# Designing a nanobody against a blue-light sensor

The target is Sensors of blue-light using FAD, from Fulvimarina manganoxydans: MRHICYTSYGKTIDLNVFYSIVDHANRKNAALGIGGEISFHDQSLTQILEGPEEALATLMDAIWRDERHDGIVVISDFSIETTHFRNFGMALVHPLDLARHSIAISAAHRQPRRDAEEARYVRALMRSMPRQGPHGFRHKTGA

The starting nanobody, numbered sequentially along its chain: EVQLVESGGGLVQAGGSLRLSCVASGISLSNDFLAWYRQPPGNERDWVATIDGDKTFYADSVKGRFTVSRDNAKNTLYLQMNSLEPEDTATYYCWDVDDNIWGQGTLVTVSS

Predicted structure:
């Protein structure tokens, strides 16, 4: 499993285009076993993505080539044993919630715990995220 | 008019094999992003496998046991399931991701 967080500038994106991007990403990500969340504020896009390394590599290659945004900055990119997301797809969240989740995940990664208790705390914190998409796809391990 | 129809499900003993088929009508599968999902009894749908062009992707739980493939001439998506385990018991759905069309599902029951 791999965790990536990035931000970019949505140079040709208005809200209607953004919601269309989210809907398409939600379906494509669910079909690749990728979970995550996205926010858009003041032309700034931010995404957290977690999933199989091969699928994320393919997705990131497409993200780098997408002309609707540029100025991509990768905030975090590391291996994880289990995903922090309950559902596959892409959840639309408030920018402050996304930032809080990215910080919590990165802090847990840099300070390995002696037990699994803090990992459960991070996942519990993230369970308050709004679910996006009509289906509610779940990870087998994220029951 | 546009539909996906799964078949090939049934009862099988652990360690056995099944091949699922998903036949499309009213649309072409040849360029589409296609997936298999499964819903275990009493649980949410869970991702199994995906095919996009020549690339295939698998959930860790099925990797090495399941193979997704496509026959464009027959407009059919396949899932070959080997070394089946009781945990593989579920209704299996095919999904045309690009057109957002689901099949009705085929039940696979793996007995111990």
């Amino acid at each position: 499993m791999r965790h990536i967080c990035y931000t970019s500038y949505g140079k040709t994106i208005d809200l209607n285009v953004f919601y269309s991007i989210v809907d398409h990403a939600n379906r494509k990500n669910a079909a690749l076993g990728i979970g995550g969340e996205i926010s858009f504020h003041d032309q700034s896009l931010t995404q957290i993505l977690e999933g199989p390394e091969e699928a994320l590599a393919t997705l990131m290659d497409a993200i780098w080539r997408d002309e609707r945004h540029d100025g991509i900055v990768v905030i975090s990119d590391f291996s994880i044993e289990t995903t922090h997301f309950r559902n596959f797809g892409m959840a639309l969240v408030h920018p402050l919630d996304l930032a809080r989740h990215s910080i919590a995940i990165s802090a847990a990664h840099r300070q390995p715990r002696r037990d699994a208790e803090e990992a459960r705390y991070v996942r519990a914190l993230m369970r308050s995220m709004p679910r996006q998409g009509p289906h509610g796809f779940r990870h087998k391990t994220g029951a | 008019e546009v539909q996906l129809v799964e078949s090939g499900g049934g009862l099988v003993q652990a360690g056995g094999s099944l091949r699922l088929s998903c036949v499309a009508s009213g649309i072409s599968l040849s360029n589409d992003f296609l997936a298999w999902y499964r819903q275990p009894p009493g649980n949410e749908r869970d991702w199994v496998a995906t095919i996009d062009g020549d690339k295939t992707f698998y959930a860790d739980s099925v990797k090495g046991r399941f193979t997704v493939s496509r026959d464009n001439a027959k407009n059919t998506l396949y899932l070959q399931m080997n070394s089946l385990e009781p945990e593989d018991t579920a209704t299996y759905y095919c999904w045309d991701v690009d057109d957002n069309i689901w099949g009705q599902g085929t039940l696979v029951t793996v007995s111990s």

Every structure and outcome here comes from computed predictions rather than measurement.

## Design 1

Are the binder mutations tyrosine in place of Phe33 and methionine in place of Phe57 a gain, a loss or neutral for binding? A predicted loss against the starting baseline.

Phe33, in CDR1, lies against target Lys28, Ala31 and Leu32, while Phe57, in CDR2, covers target Leu32 and Ala55. Either the added hydroxyl or the lost ring may disturb this largely nonpolar packing.

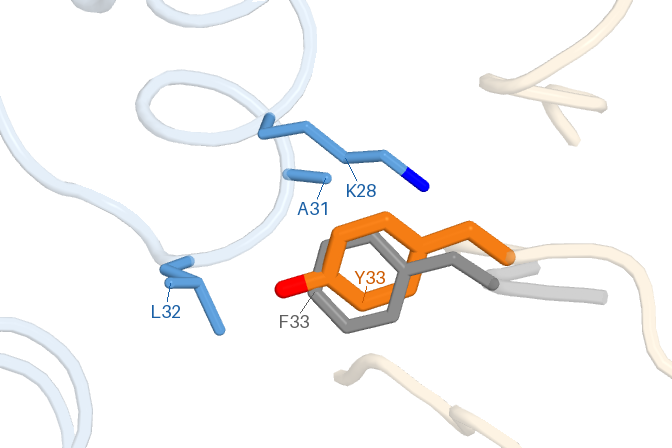
Tyrosine in place of Phe33 near target Lys28, Ala31 and Leu32, with the old side chain gray, the new orange and the target blue. The close-ups each come from a single predicted structure, whose polar contacts are dashed; the text counts only contacts that most of the models share.

## Design 2

What happens to binding with tryptophan in place of Phe33, lysine in place of Val97 and tyrosine in place of Asp98? It is predicted to fall sharply.

In the baseline's CDR3, Val97 rests against target Arg27 and Ala31, its backbone hydrogen-bonding to Arg27, while Asp98 only grazes the target. Lysine could repel Arg27, or the rings could crowd the interface, but the variant cannot be placed reliably.

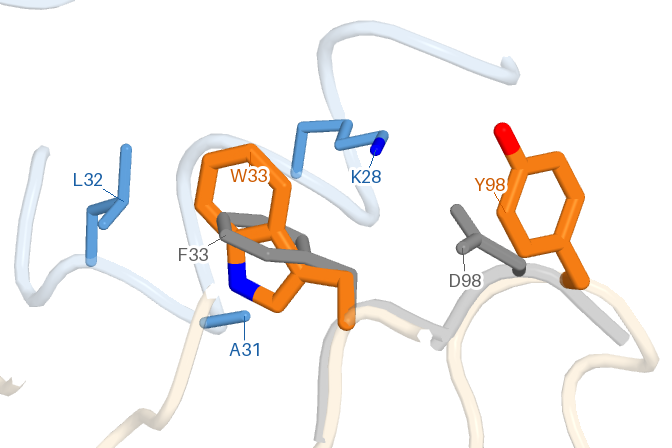
Tyr98 and Trp33 overlaid on the earlier pose, near target Lys28, Ala31 and Leu32.

## Design 3

Do tryptophan in place of Phe33 and leucine in place of Val97 make the association less stable? Yes, it is predicted to be far less stable.

Both original residues touch target Ala31. Their replacements stay hydrophobic but are larger, which suggests limited room at one or both positions.

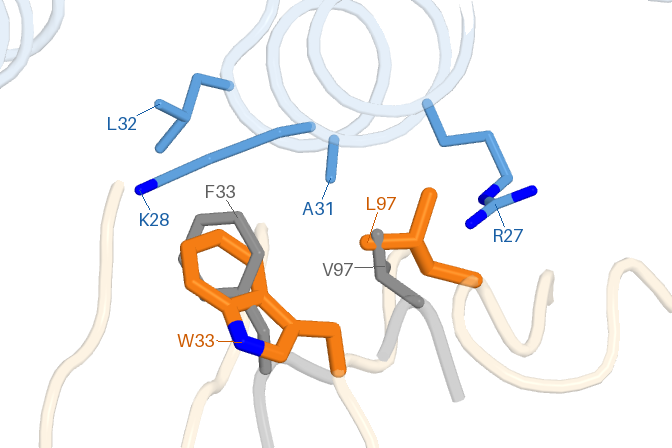
Leu97 and Trp33 with target Arg27, Lys28, Ala31 and Leu32.

## Design 4

Is asparagine in place of Asp98 a gain, a loss or neutral? A predicted gain, making this the baseline.

Aspartate brushes target Arg27 and Lys28, and asparagine brushes only Arg27. These marginal contacts do not explain the improvement.

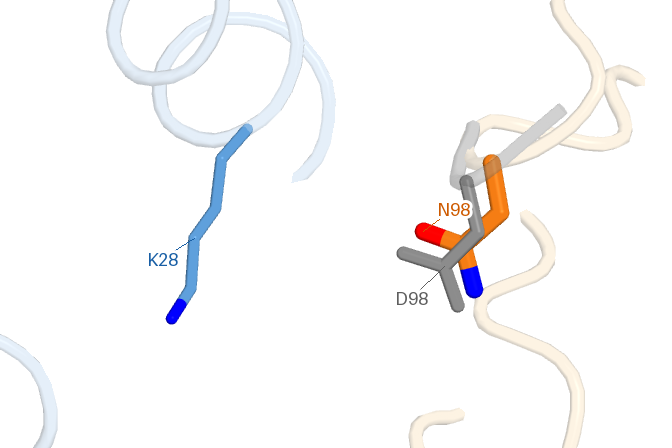
Asparagine in place of Asp98, with target Lys28.

## Design 5

What happens to binding with aspartate in place of Phe57? It is expected to drop steeply.

The baseline's ring sits against target Leu32, Glu54 and Ala55. Aspartate probably sacrifices that packing while bringing a negative charge near Glu54.

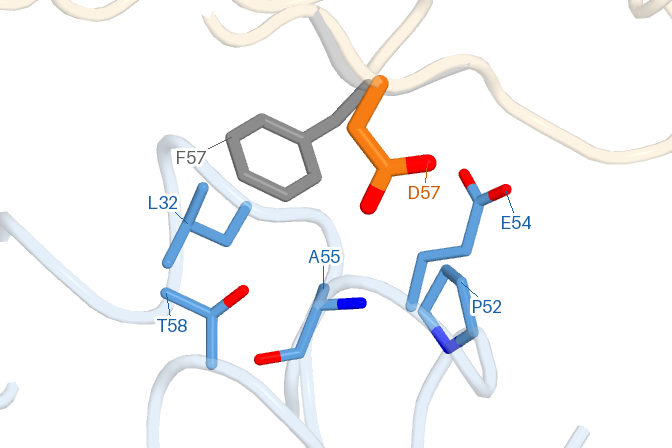
Asp57 overlaid on the earlier pose, near target Leu32, Glu54 and Ala55.

## Design 6

Does leucine in place of Val97 make the association less stable? Yes, much less stable in the prediction.

This mutation from design 3 is therefore harmful alone. Leucine has the same backbone groups for hydrogen bonding, so its longer, differently branched side chain probably fits poorly against target Arg27 and Ala31.

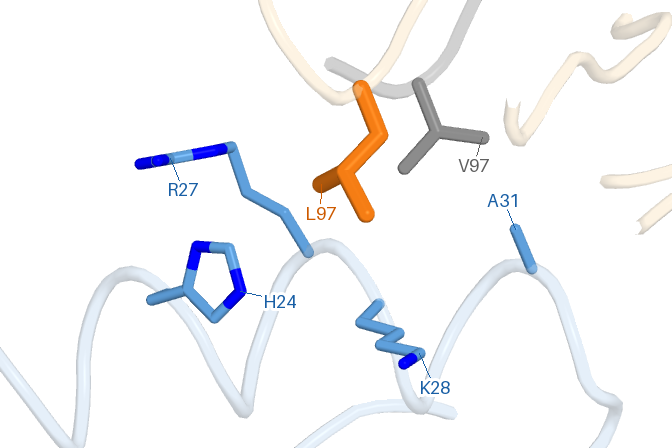
Leu97 with target His24, Arg27, Lys28 and Ala31.

## Design 7

Do aspartate in place of Phe33, glycine in place of Asp52 and aspartate in place of Asn98 bring a gain, a loss or neither? A predicted loss.

The binder gives up the ring covering target Ala31 and Leu32 and reverses the helpful mutation at 98; either could matter. Asp52, in CDR2, has no consistent contact to lose. The new contacts are uncertain.

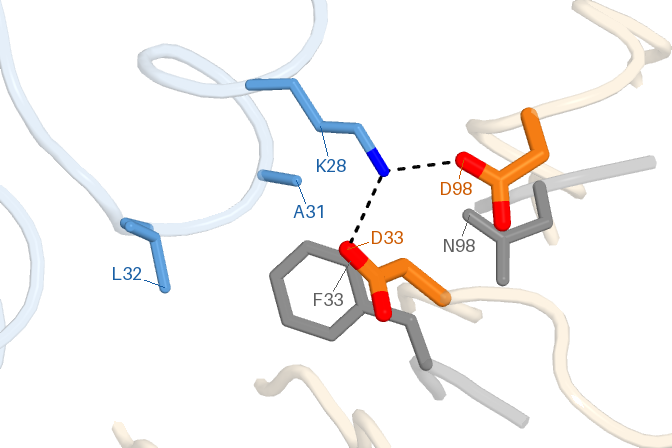
Asp33 and Asp98 with target Lys28, Ala31 and Leu32.

## Design 8

What happens to binding with aspartate in place of Phe33, tyrosine in place of Thr50 and aspartate in place of Asn98? It is predicted to rise, and all three enter the baseline.

Asp33 trades ring packing for a salt bridge with target Lys28. In CDR2, Tyr50 gives up threonine's hydrogen bond to the target's Ala31 backbone, but hydrogen-bonds to Lys28 and covers Ala31 and Leu32. Binder Trp47 loses its packing against Ala31, and position 98 still skims target Arg27.

Design 7 shares both aspartates, which suggests that tyrosine supplies the nonpolar cover lost with Phe33.

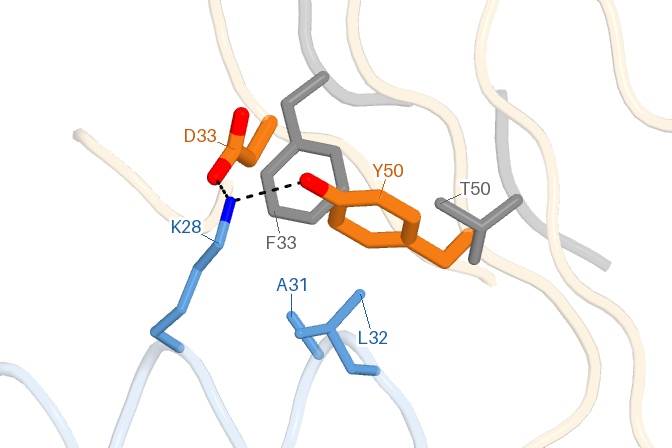
Tyr50 and Asp33 with target Lys28, Ala31 and Leu32.

## Design 9

Do glutamine in place of Asp33 and isoleucine in place of Trp95 make the association less stable? Yes, its computed stability falls greatly.

Neutral glutamine cannot keep the salt bridge to target Lys28. In CDR3, Trp95 spans target Arg27, Ala30 and Ala31, a surface that isoleucine may be too small to cover.

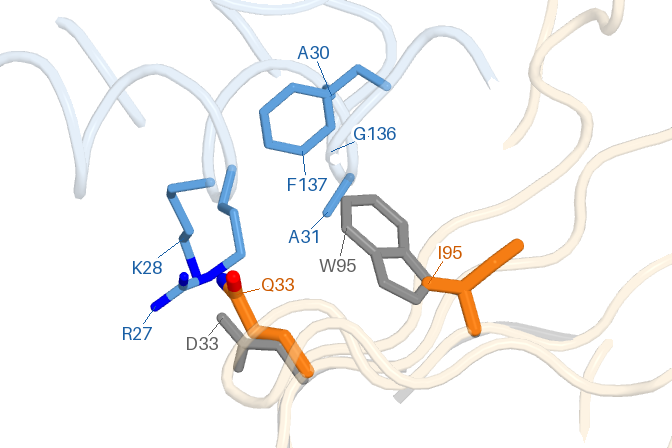
Ile95 and Gln33 overlaid on the earlier pose, near target Arg27, Lys28, Ala30 and Ala31.

## Design 10

Are glutamine in place of Phe57, aspartate in place of Val97 and alanine in place of Asp98 a gain, a loss or neutral? A large predicted loss.

Polar groups replace hydrophobic ones facing target Leu32 and Ala55 at position 57, and Ala31 at 97. Burying them would be costly, though the peripheral mutation at 98 may also contribute.

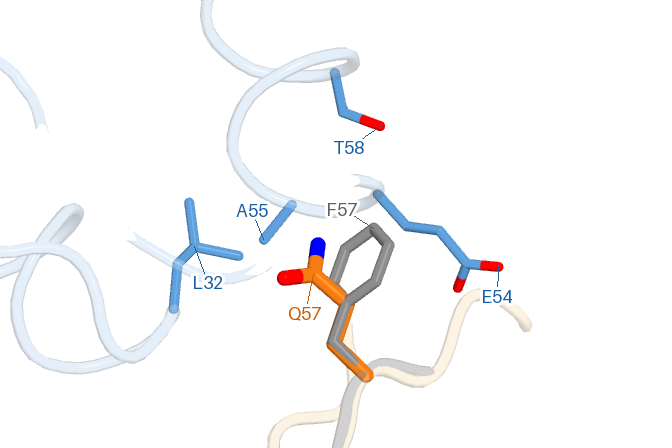
Gln57 overlaid on the earlier pose, near target Leu32, Glu54, Ala55 and Thr58.

## Design 11

What happens to binding with glycine in place of Asn31 and threonine in place of Tyr50? It is predicted to weaken greatly.

Binder Asn31, in CDR1, makes no lasting contact, so losing Tyr50 is the likelier cause. As in design 7, neither 33 nor 50 offers a ring to target Ala31 and Leu32.

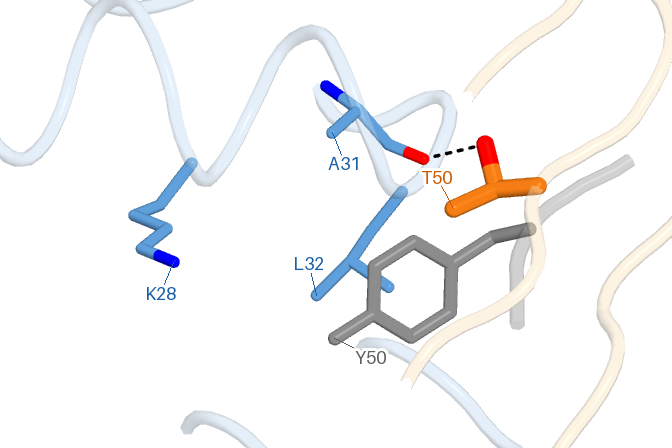
Threonine in place of Tyr50, with target Lys28, Ala31 and Leu32.

## Design 12

Does leucine in place of Val97 make the current baseline's association less stable? Yes, the modelled association is far less stable.

The changes at 33, 50 and 98 do not rescue leucine, reinforcing the inference that the space beside target Arg27 and Ala31 suits compact valine.

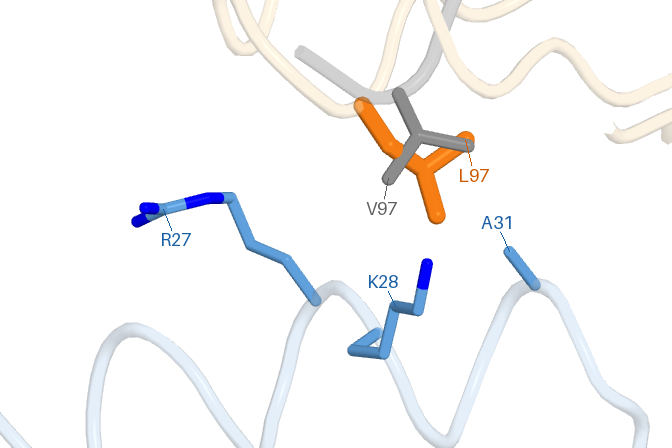
Leu97 with target Arg27, Lys28 and Ala31.

## Design 13

Do serine in place of Asp33, isoleucine in place of Tyr50 and proline in place of Asp98 bring a gain, a loss or neither? A large computed loss.

The charge and the ring hydroxyl that engage target Lys28 both disappear, and proline may distort the backbone beside binder Val97. These effects cannot be separated here.

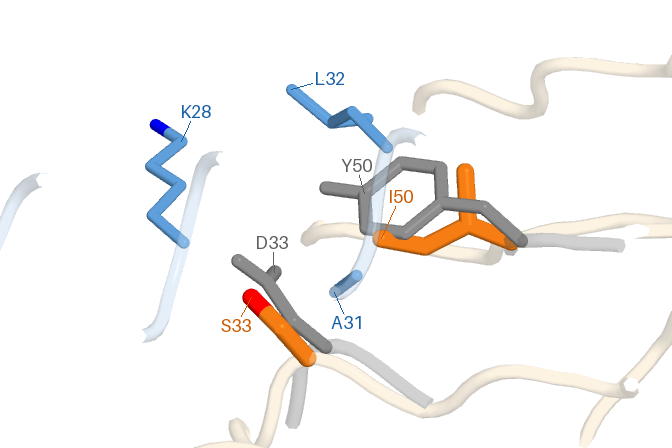
Ile50 and Ser33 with target Lys28, Ala31 and Leu32.

## Design 14

What happens to binding with glycine in place of both Asn31 and Asp52? It is predicted to strengthen, and both glycines join the baseline.

Asp52's faint contact with target Lys28 goes, and neither glycine touches the target consistently. Elsewhere, binder Lys55 gains contact with target Thr58. Glycine's flexibility may let the loops settle differently, but the contacts offer no firm explanation.

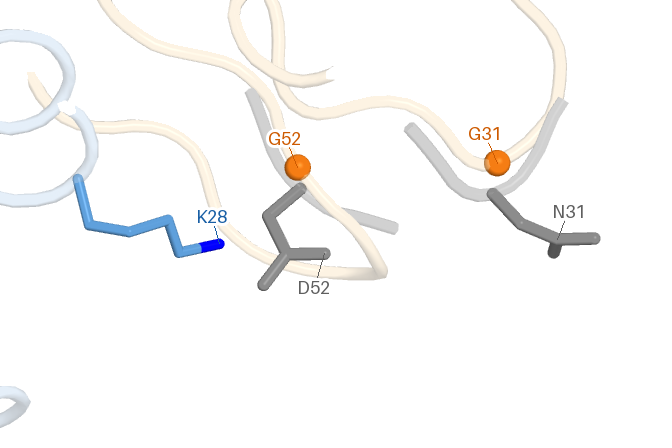
Gly52 and Gly31 with target Lys28.

## Design 15

Does arginine in place of Trp95 make the association less stable? Yes, it is expected to be much less stable.

The broad ring over target Arg27, Ala30 and Ala31 gives way to a flexible, positive side chain. Lost packing and repulsion from Arg27 are both plausible causes.

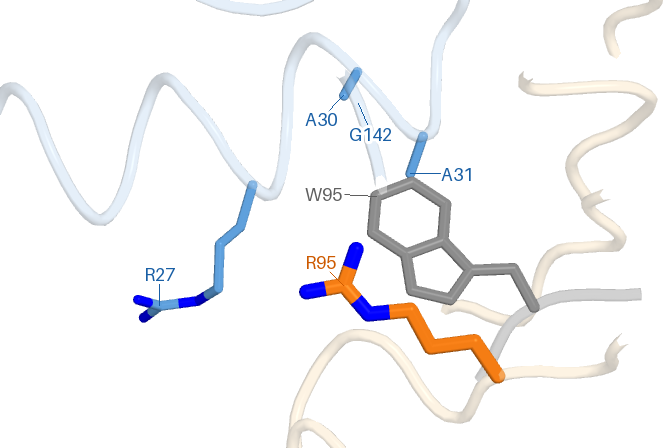
Arg95 with target Arg27, Ala30 and Ala31.

## Design 16

Are glutamate in place of Asp33, isoleucine in place of Tyr50 and tryptophan in place of Tyr58 a gain, a loss or neutral? A large predicted loss.

Glutamate keeps the charge but may overshoot target Lys28, and isoleucine may cover target Ala31 and Leu32 less well. Binder Tyr58, in CDR2, has no regular contact. With the variant's placement uncertain, no single mutation can be blamed.

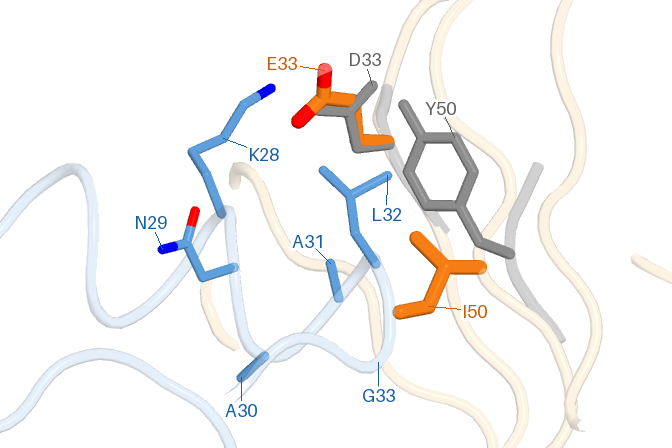
Ile50 and Glu33 overlaid on the earlier pose, near target Lys28, Ala31 and Leu32.

## What this target wants

The best overall is design 14, carrying Gly31, Asp33, Tyr50 and Gly52. It is predicted to bind far better than the start, with moderate confidence in its modelled interface.

Its sequence is: EVQLVESGGGLVQAGGSLRLSCVASGISLSGDDLAWYRQPPGNERDWVAYIGGDKTFYADSVKGRFTVSRDNAKNTLYLQMNSLEPEDTATYYCWDVDDNIWGQGTLVTVSS

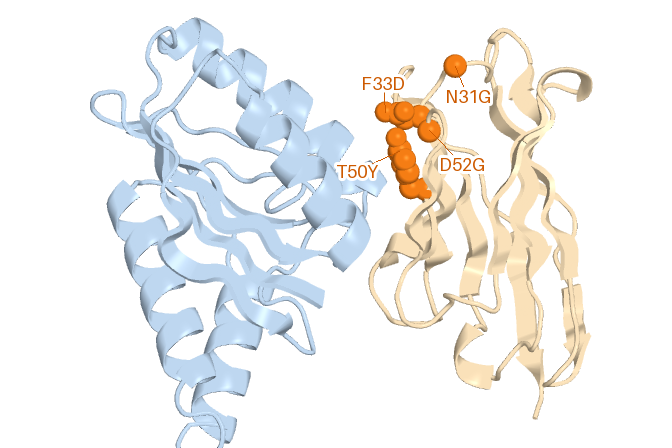
The final complex, with the target pale blue, the binder pale orange and side chains that differ from the start as orange spheres.

The predictions favor hydrophobic cover over target Ala30, Ala31, Leu32 and Ala55, supplied by binder rings at Tyr50, Phe57 and Trp95 and by compact Val97. They also favor a short acid at 33 facing target Lys28, though only in designs that include Tyr50. Glycines at binder positions 31 and 52 help when introduced together.

The binder's framework contributes modelled contacts that no mutation tests. Tyr37 and Trp47 hydrogen-bond to the target backbone at Ala30 and Ala31, while Glu44 and Lys63 form salt bridges with target Arg86 and Glu54, respectively.

The predictions argue most directly against aspartate at 57, arginine at 95 and even the conservative leucine at 97. They also disfavor leaving both 33 and 50 without an aromatic ring.